The target is an excisionase family DNA binding protein from Microbacteriaceae.

Target sequence: MRLLRKGPILTTRRAAEYCGLAEQTLRNLLHERRGPKAYKQGRLNAFYADDLDEWLATRISDPDAPVGKKSARATTI

Starting nanobody, numbered sequentially along the chain: QLQLVESGGGLVQAGGSMRLSCAASRNFNISVMGWHRQAPGKQRELVAKIGPRYTYYADSVKGRFTISRDNTKNTVYLQMNSLKVEDTAVYYCAAPDFLLDADYWGQGTQVTVSS

Predicted complex (target, then binder):
Amino acid sequence: MRLLRKGPILTTRRAAEYCGLAEQTLRNLLHERRGPKAYKQGRLNAFYADDLDEWLATRISDPDAPVGKKSARATTI
Amino acid sequence: QLQLVESGGGLVQAGGSMRLSCAASRNFNISVMGWHRQAPGKQRELVAKIGPRYTYYADSVKGRFTISRDNTKNTVYLQMNSLKVEDTAVYYCAAPDFLLDADYWGQGTQVTVSS
Repeated sequence: MRLLRKGPILTTRRAAEYCGLAEQTLRNLLHERRGPKAYKQGRLNAFYADDLDEWLATRISDPDAPVGKKSARATTI
Repeated sequence: QLQLVESGGGLVQAGGSMRLSCAASRNFNISVMGWHRQAPGKQRELVAKIGPRYTYYADSVKGRFTISRDNTKNTVYLQMNSLKVEDTAVYYCAAPDFLLDADYWGQGTQVTVSS
């Protein structure tokens, strides 16, 4: 028998709060398959905090150095 | 639109300390922010990144730099201690735009470390 633990389990609303997103934004990202890893718990989505952290960590990463053009879309004052 | 404003840069002697600030415009909840730097003649590099439960530091700054956050002020800080001449660079803060799959960047603040 094997037990898996990945940290706290969150609802979609709480996962959005955790990620700094509006709930609808997270739902849109999930629909577009651009969101964090989600599991089903019955009909509801469930999220592990570890998976949210991994998803967030893909942003602002070293591979985004100036060679890429990501900054061309960002707004600067 | 998200706006990021860096402050706190300037001239400092080697061995000294400096704290950079990055303030996000108004009621923006930022889960991930990072500091990058670009030294003369070099590519921009990630220096430090902070998330909800994690931090990251480039090997060149571990033990000397500390990233922190004050969520009540929508501000991220970079405390830089034991500064070296090779830390001289323009420092930028960044935050993700998840909708556009892009990043917001500040205009940068110059840090100059003199020997």

Nothing here is measured: all structures and effects on binding are model predictions.

What does Ser31→Phe in the binder's CDR1 do?

Prediction: The edit is expected to reduce affinity. Ser31 hydrogen-bonds to the backbone of target Cys19 and rests against Cys19 and Leu56. The variant cannot be placed reliably, but a phenyl ring may be too bulky here.

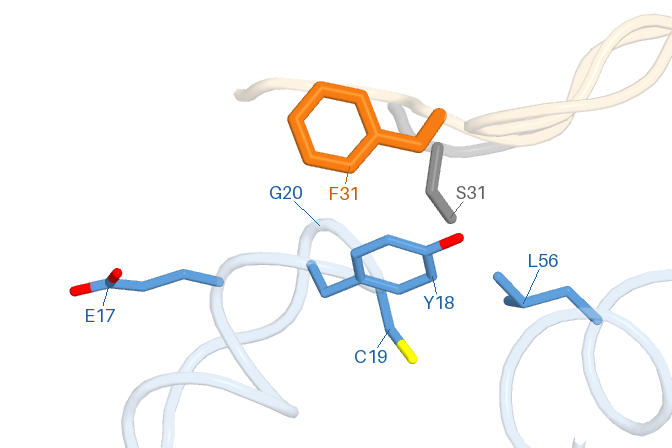
Ser31→Phe, with the old side chain gray, the new one orange, and target residues including Cys19 and Leu56 blue. Each close-up shows one of several predicted models, with close polar atoms joined by dashes; the text counts only contacts that most of the models share.

How do Leu100→Gln and Asp103→Trp fare together in CDR3?

Prediction: The pair is predicted to weaken binding. Leu100 has no stable partner, whereas Asp103 forms a salt bridge with target Arg59 and touches Ile60. Losing that charge pair is a plausible cause, though the edits are not separated and the new arrangement is uncertain.

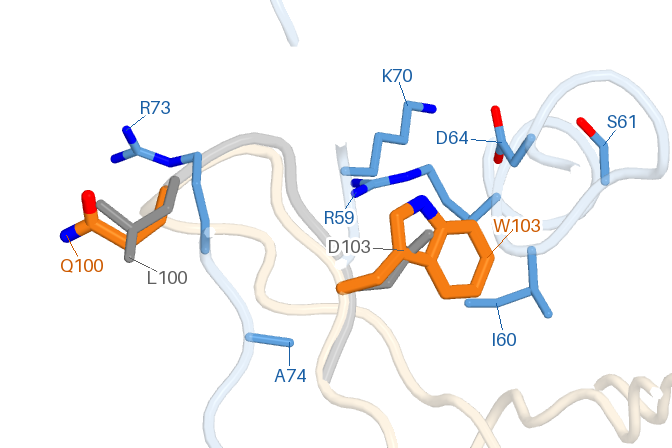
Leu100→Gln and Asp103→Trp overlaid on the earlier pose, with target Arg59, Ile60 and Arg73.

What follows from Gly34→Phe in CDR1 with Phe98→Asn in CDR3?

Prediction: This combination is predicted to be severely damaging. Gly34 only grazes target Ile60, while Phe98 nestles among target Leu21, Trp55, Leu56 and Arg59. No dependable complex emerges. Asparagine probably covers this largely hydrophobic patch poorly, and a ring at binder position 34 may add crowding.

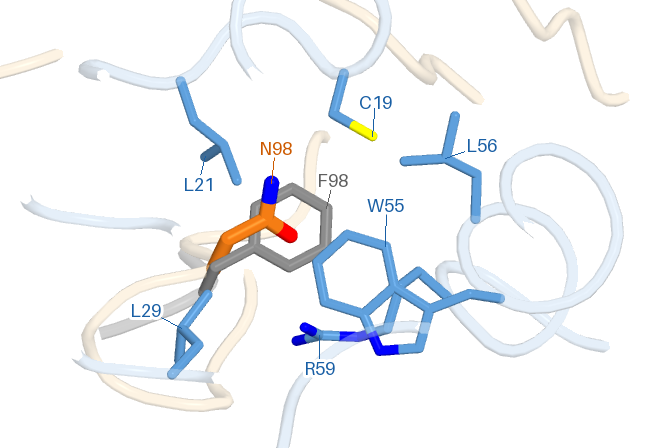
Phe98→Asn overlaid on the earlier pose, among target Leu21, Trp55, Leu56 and Arg59.

What happens with Lys49→Ser in CDR2?

Prediction: Weaker binding is predicted. Lys49 donates hydrogen bonds to the target backbone at Ala57, Arg59 and Ile60, where a helix ends. The variant's placement is unresolved, but serine is presumably too short to reach those carbonyls.

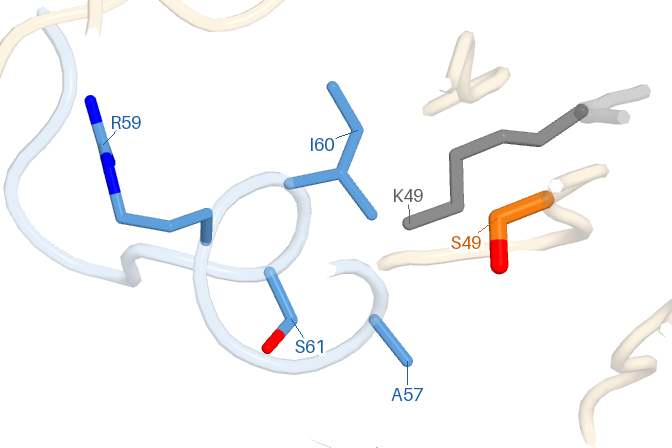
Lys49→Ser beside target Ala57, Arg59 and Ile60.

How does Arg53→Tyr in CDR2 affect binding?

Prediction: It is expected to reduce affinity sharply. Arg53 makes salt bridges with target Asp50 and Asp53, hydrogen-bonds to Tyr18 and touches Ala49. Neutral tyrosine cannot offset the two negative charges, a likely explanation even without a trustworthy structure of the variant.

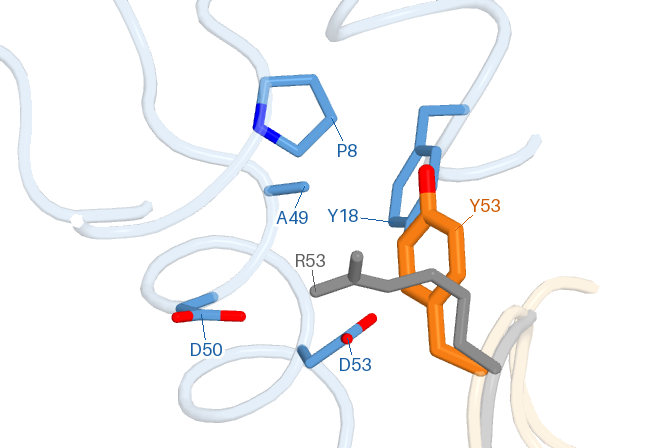
Arg53→Tyr overlaid on the earlier pose, near target Tyr18, Asp50 and Asp53.

What about Val32→Ile in CDR1 together with Ala102→Gln in CDR3?

Prediction: Together they are predicted to be damaging. Val32 sits against target Leu56 and Ile60, and the backbone of Ala102 hydrogen-bonds to target Arg59. Both edits add bulk and could disturb a close fit, but the model settles on no clear arrangement and neither can be singled out.

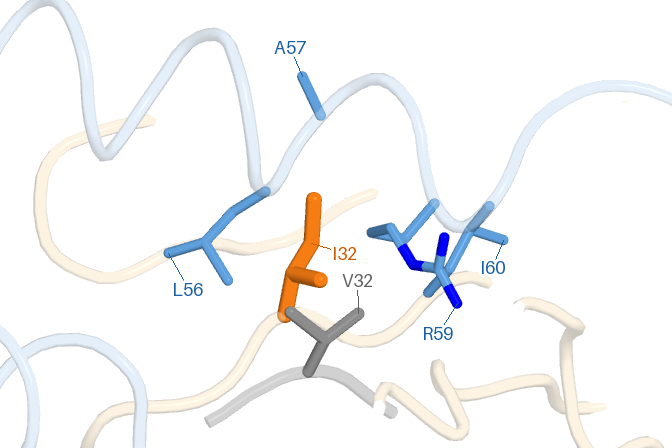
Val32→Ile next to target Leu56 and Ile60.

What is the effect of Leu100→Glu in CDR3?

Prediction: The edit is predicted to be tolerated, with about the same affinity. Neither side chain keeps a steady hold on the target, which may be why the charge matters little. Elsewhere, binder Trp105 gains a contact with target Ala65. The starting design remains the running best.

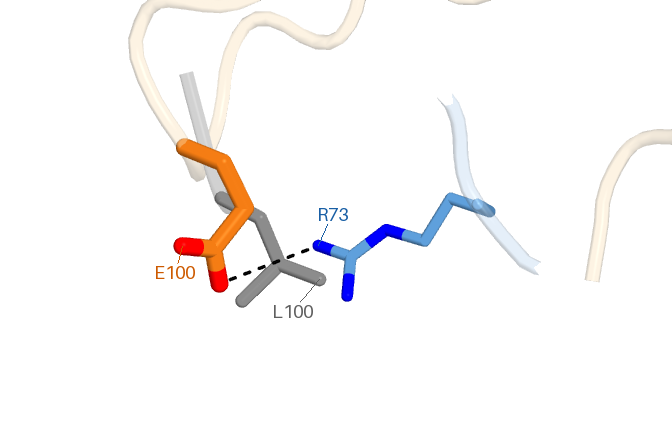
Leu100→Glu with target Arg73.

How does Ser31→Ala in CDR1 compare?

Prediction: Alanine is expected to enhance affinity. It gives up the hydrogen bond to target Cys19 but still lies against Cys19 and Leu56. Taken with the phenylalanine variant, this suggests a tight site that suits a small nonpolar group. The edit joins the running best.

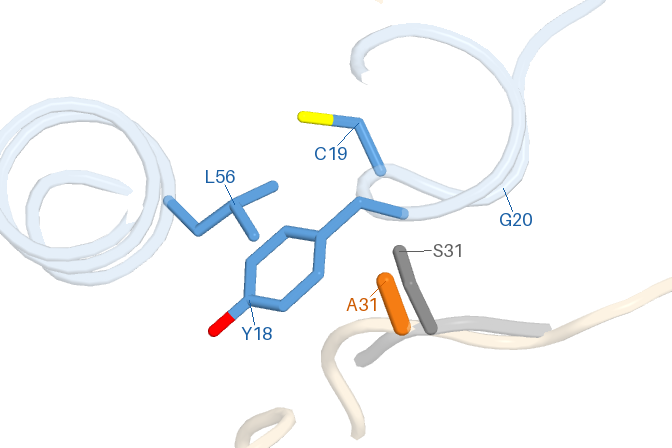
Ser31→Ala beside target Cys19 and Leu56.

What does Gly51→Val do in CDR2?

Prediction: It is predicted to strengthen binding. Glycine makes no lasting contact, whereas valine meets Asp53, Leu56 and Ala57 on a target helix, probably filling a gap. Binder Tyr54 trades its contacts with target Ala57 for a hydrogen bond to Asp50, and binder Tyr56 settles against Ala57. Binder Lys49 loses its bond to the backbone of target Arg59. Val51 is carried forward with Ala31.

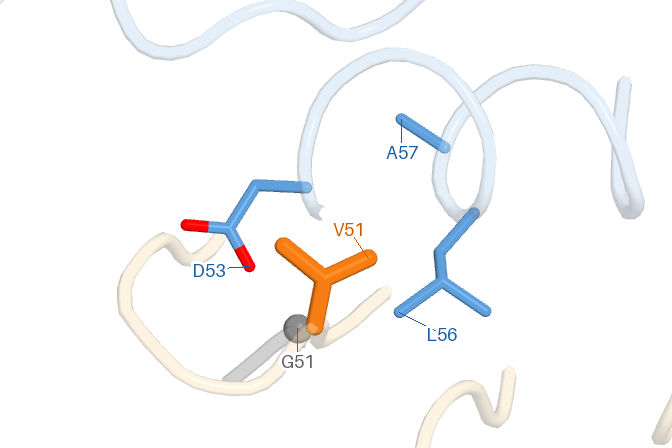
Gly51→Val with target Asp53, Leu56 and Ala57.

What comes of pairing Lys49→Leu and Pro52→Asn in CDR2?

Prediction: A large loss of affinity is expected. In the running best, Lys49 bonds to the target backbone at Ala57 and Ile60, and Pro52 leans on target Tyr18 and Leu56. Leucine cannot donate those bonds, and asparagine is more polar and flexible than proline. Either could contribute, and the variant's binding geometry is unclear.

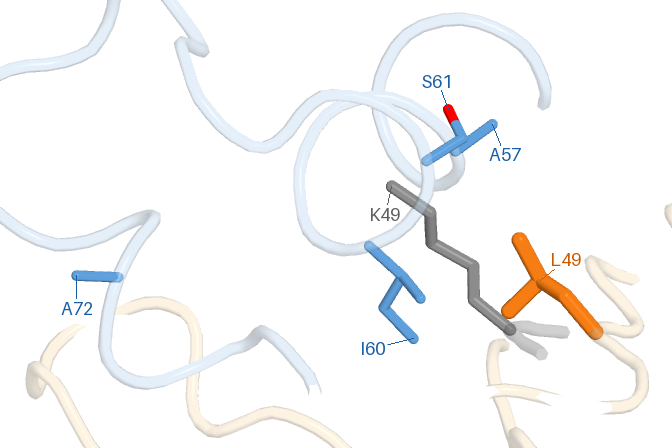
Lys49→Leu near target Ala57, Ile60 and Ser61.

How does the design respond to Tyr56→Arg in CDR2?

Prediction: The edit is predicted to weaken binding. Tyrosine rests on target Ala57, while arginine merely brushes Asp62 and Pro63. Binder Lys49 gains a salt bridge with target Asp62, but this apparently does not repay the lost ring contact and the lost hydrogen bond from binder Tyr54 to target Asp50.

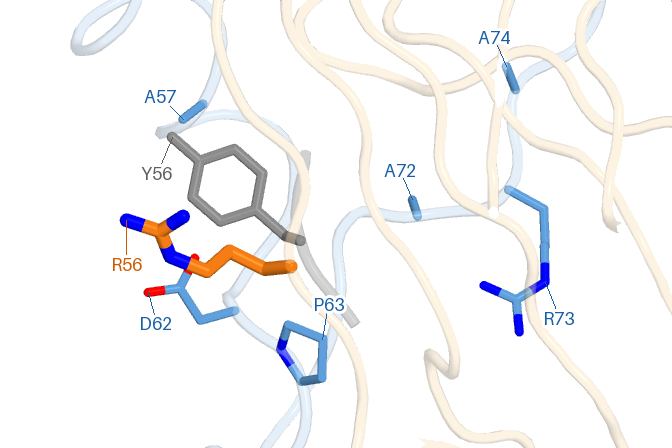
Tyr56→Arg with target Ala57, Asp62 and Pro63.

What does Arg53→Tyr do with Ala31 and Val51 in place?

Prediction: It is again predicted to be highly damaging, and no reliable complex is found. Arg53 still pairs with target Asp50 and Asp53 in the running best, so the added packing nearby seems no substitute for its positive charge.

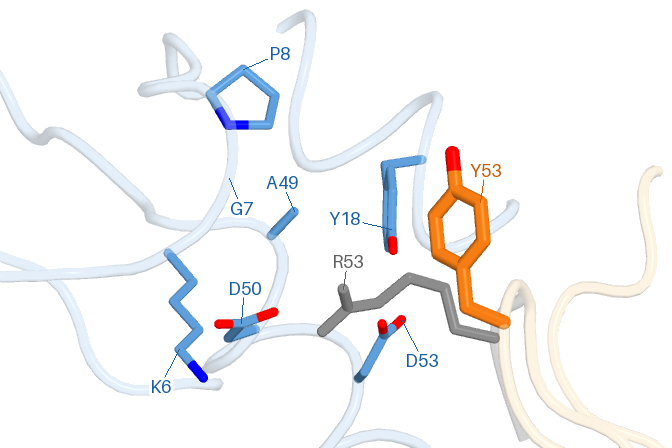
Arg53→Tyr near target Tyr18, Ala49, Asp50 and Asp53.

Where does Pro96→Thr in CDR3 leave the design?

Prediction: Affinity is expected to stay about level. Threonine keeps proline's contact with target Arg59 but not Ile60, and the binder shifts. Its Asn29 gains hydrogen bonds to target Ala22 and Thr25, while its Ala31 leaves target Cys19 and Leu56 and its Lys49 loses the bond to Ile60. These changes may cancel out. The running best keeps proline.

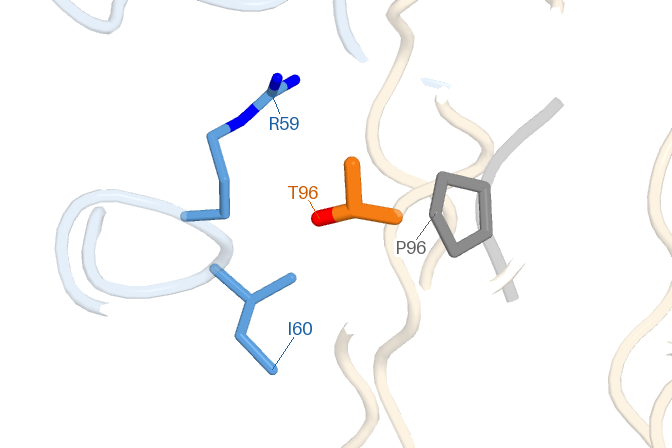
Pro96→Thr beside target Arg59 and Ile60.

What results from Tyr56→Asp in CDR2?

Prediction: This variant is expected to have reduced affinity. Aspartate loses the contact with target Ala57 and the binder moves, breaking the links from its Arg53 to target Asp53 and its Tyr54 to target Asp50. Since both charges fare worse at position 56, the tyrosine ring is probably what matters.

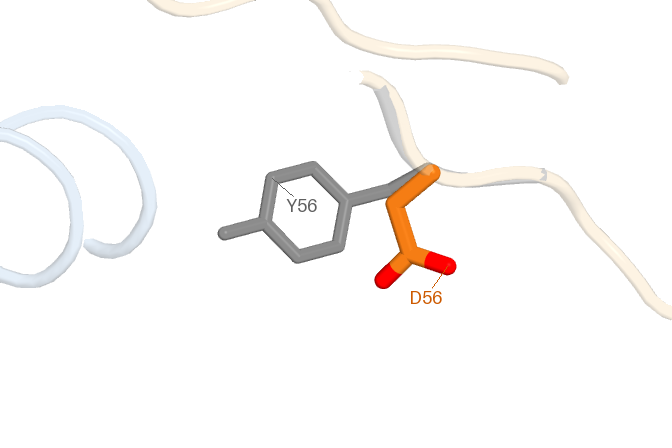
Tyr56→Asp, with the earlier binder overlaid on the new pose and no target residue near enough to draw.

How does Thr55→Ile in CDR2 fare?

Prediction: Binding is predicted to weaken. Neither threonine nor isoleucine engages the target consistently, so the contacts do not explain this result. Threonine stays.

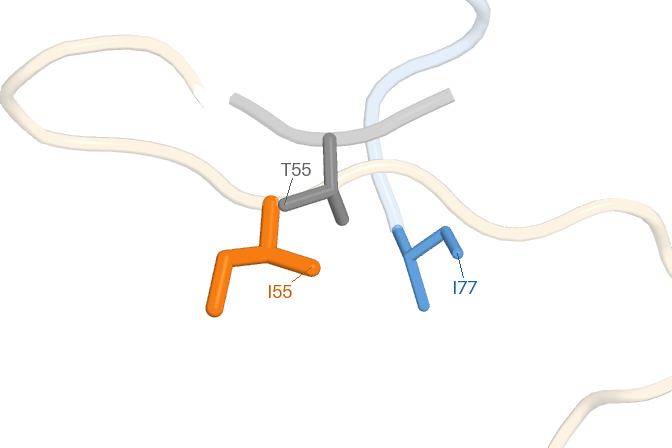
Thr55→Ile with target Ile77.

What do Asn29→Lys in CDR1 and Ala94→Leu in CDR3 do together?

Prediction: The pair is predicted to be strongly advantageous. Lys29 keeps asparagine's contact with target Gly20 and adds a hydrogen bond to the backbone of Tyr18, plausibly through its longer reach. Ala94 only skims target Ile60, and Leu94 lightly touches Ile60 and Ser61. Binder Asp103 gains hydrogen bonds to the side chain and backbone of target Ser61, while target Ile60 loses its bond from Lys49 and its contact with Pro96. Both edits are kept, and neither can be credited alone.

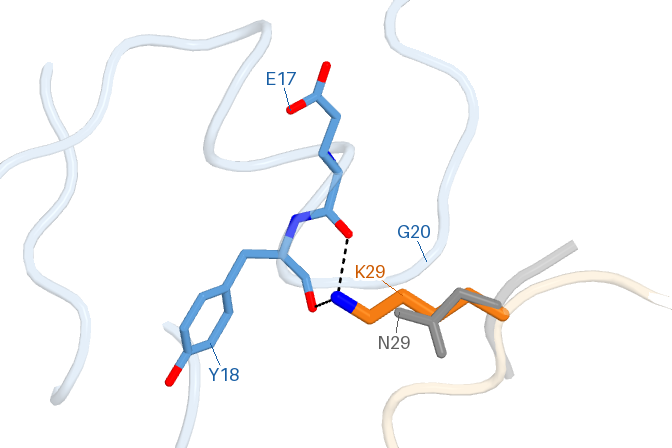
Asn29→Lys near target Glu17, Tyr18 and Gly20.

The best design overall carries Asn29→Lys, Ser31→Ala, Gly51→Val and Ala94→Leu. Its interface is modelled with confidence, and its predicted binding is far stronger than that of the start.

Final sequence: QLQLVESGGGLVQAGGSMRLSCAASRNFKIAVMGWHRQAPGKQRELVAKIVPRYTYYADSVKGRFTISRDNTKNTVYLQMNSLKVEDTAVYYCLAPDFLLDADYWGQGTQVTVSS

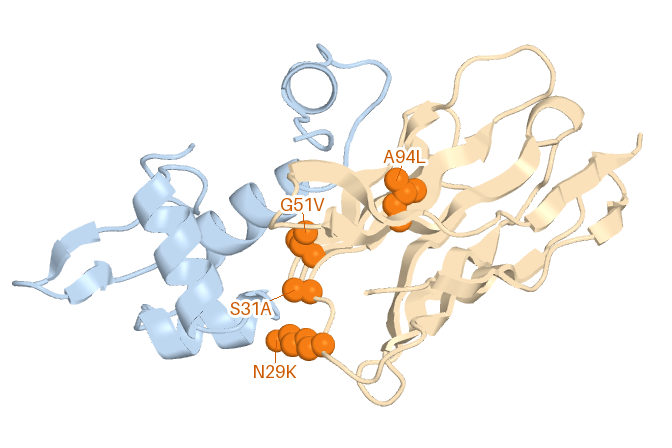
The whole final complex, with the target pale blue, the binder pale orange and the side chains that differ from the start as orange spheres.

Against this target, the predictions favor a binder that covers the surface around target Leu56 with closely fitting nonpolar side chains: a small alanine at 31, valines at 32 and 51, proline at 52 and phenylalanine at 98. Single edits support the choices at 31 and 51, while the others rest on contacts and paired edits.

Around that core, they favor binder Arg53 facing target Asp50 and Asp53, a long hydrogen-bond donor such as lysine at 49 reaching the target backbone, and tyrosine at 56 against target Ala57. Binder Lys29 and Leu94 are favored as a pair. In the best design, binder Asp101 and Asp103 supply polar partners for target Arg59 and Ser61, respectively.

The binder appears to have some freedom at 96 and 100. The predictions argue against a bulky ring at 31, a short side chain at 49, isoleucine at 55 and either charge at 56. They weigh most heavily against trading Arg53 for tyrosine, and against the paired edits that replace Gly34 and Phe98 or Lys49 and Pro52.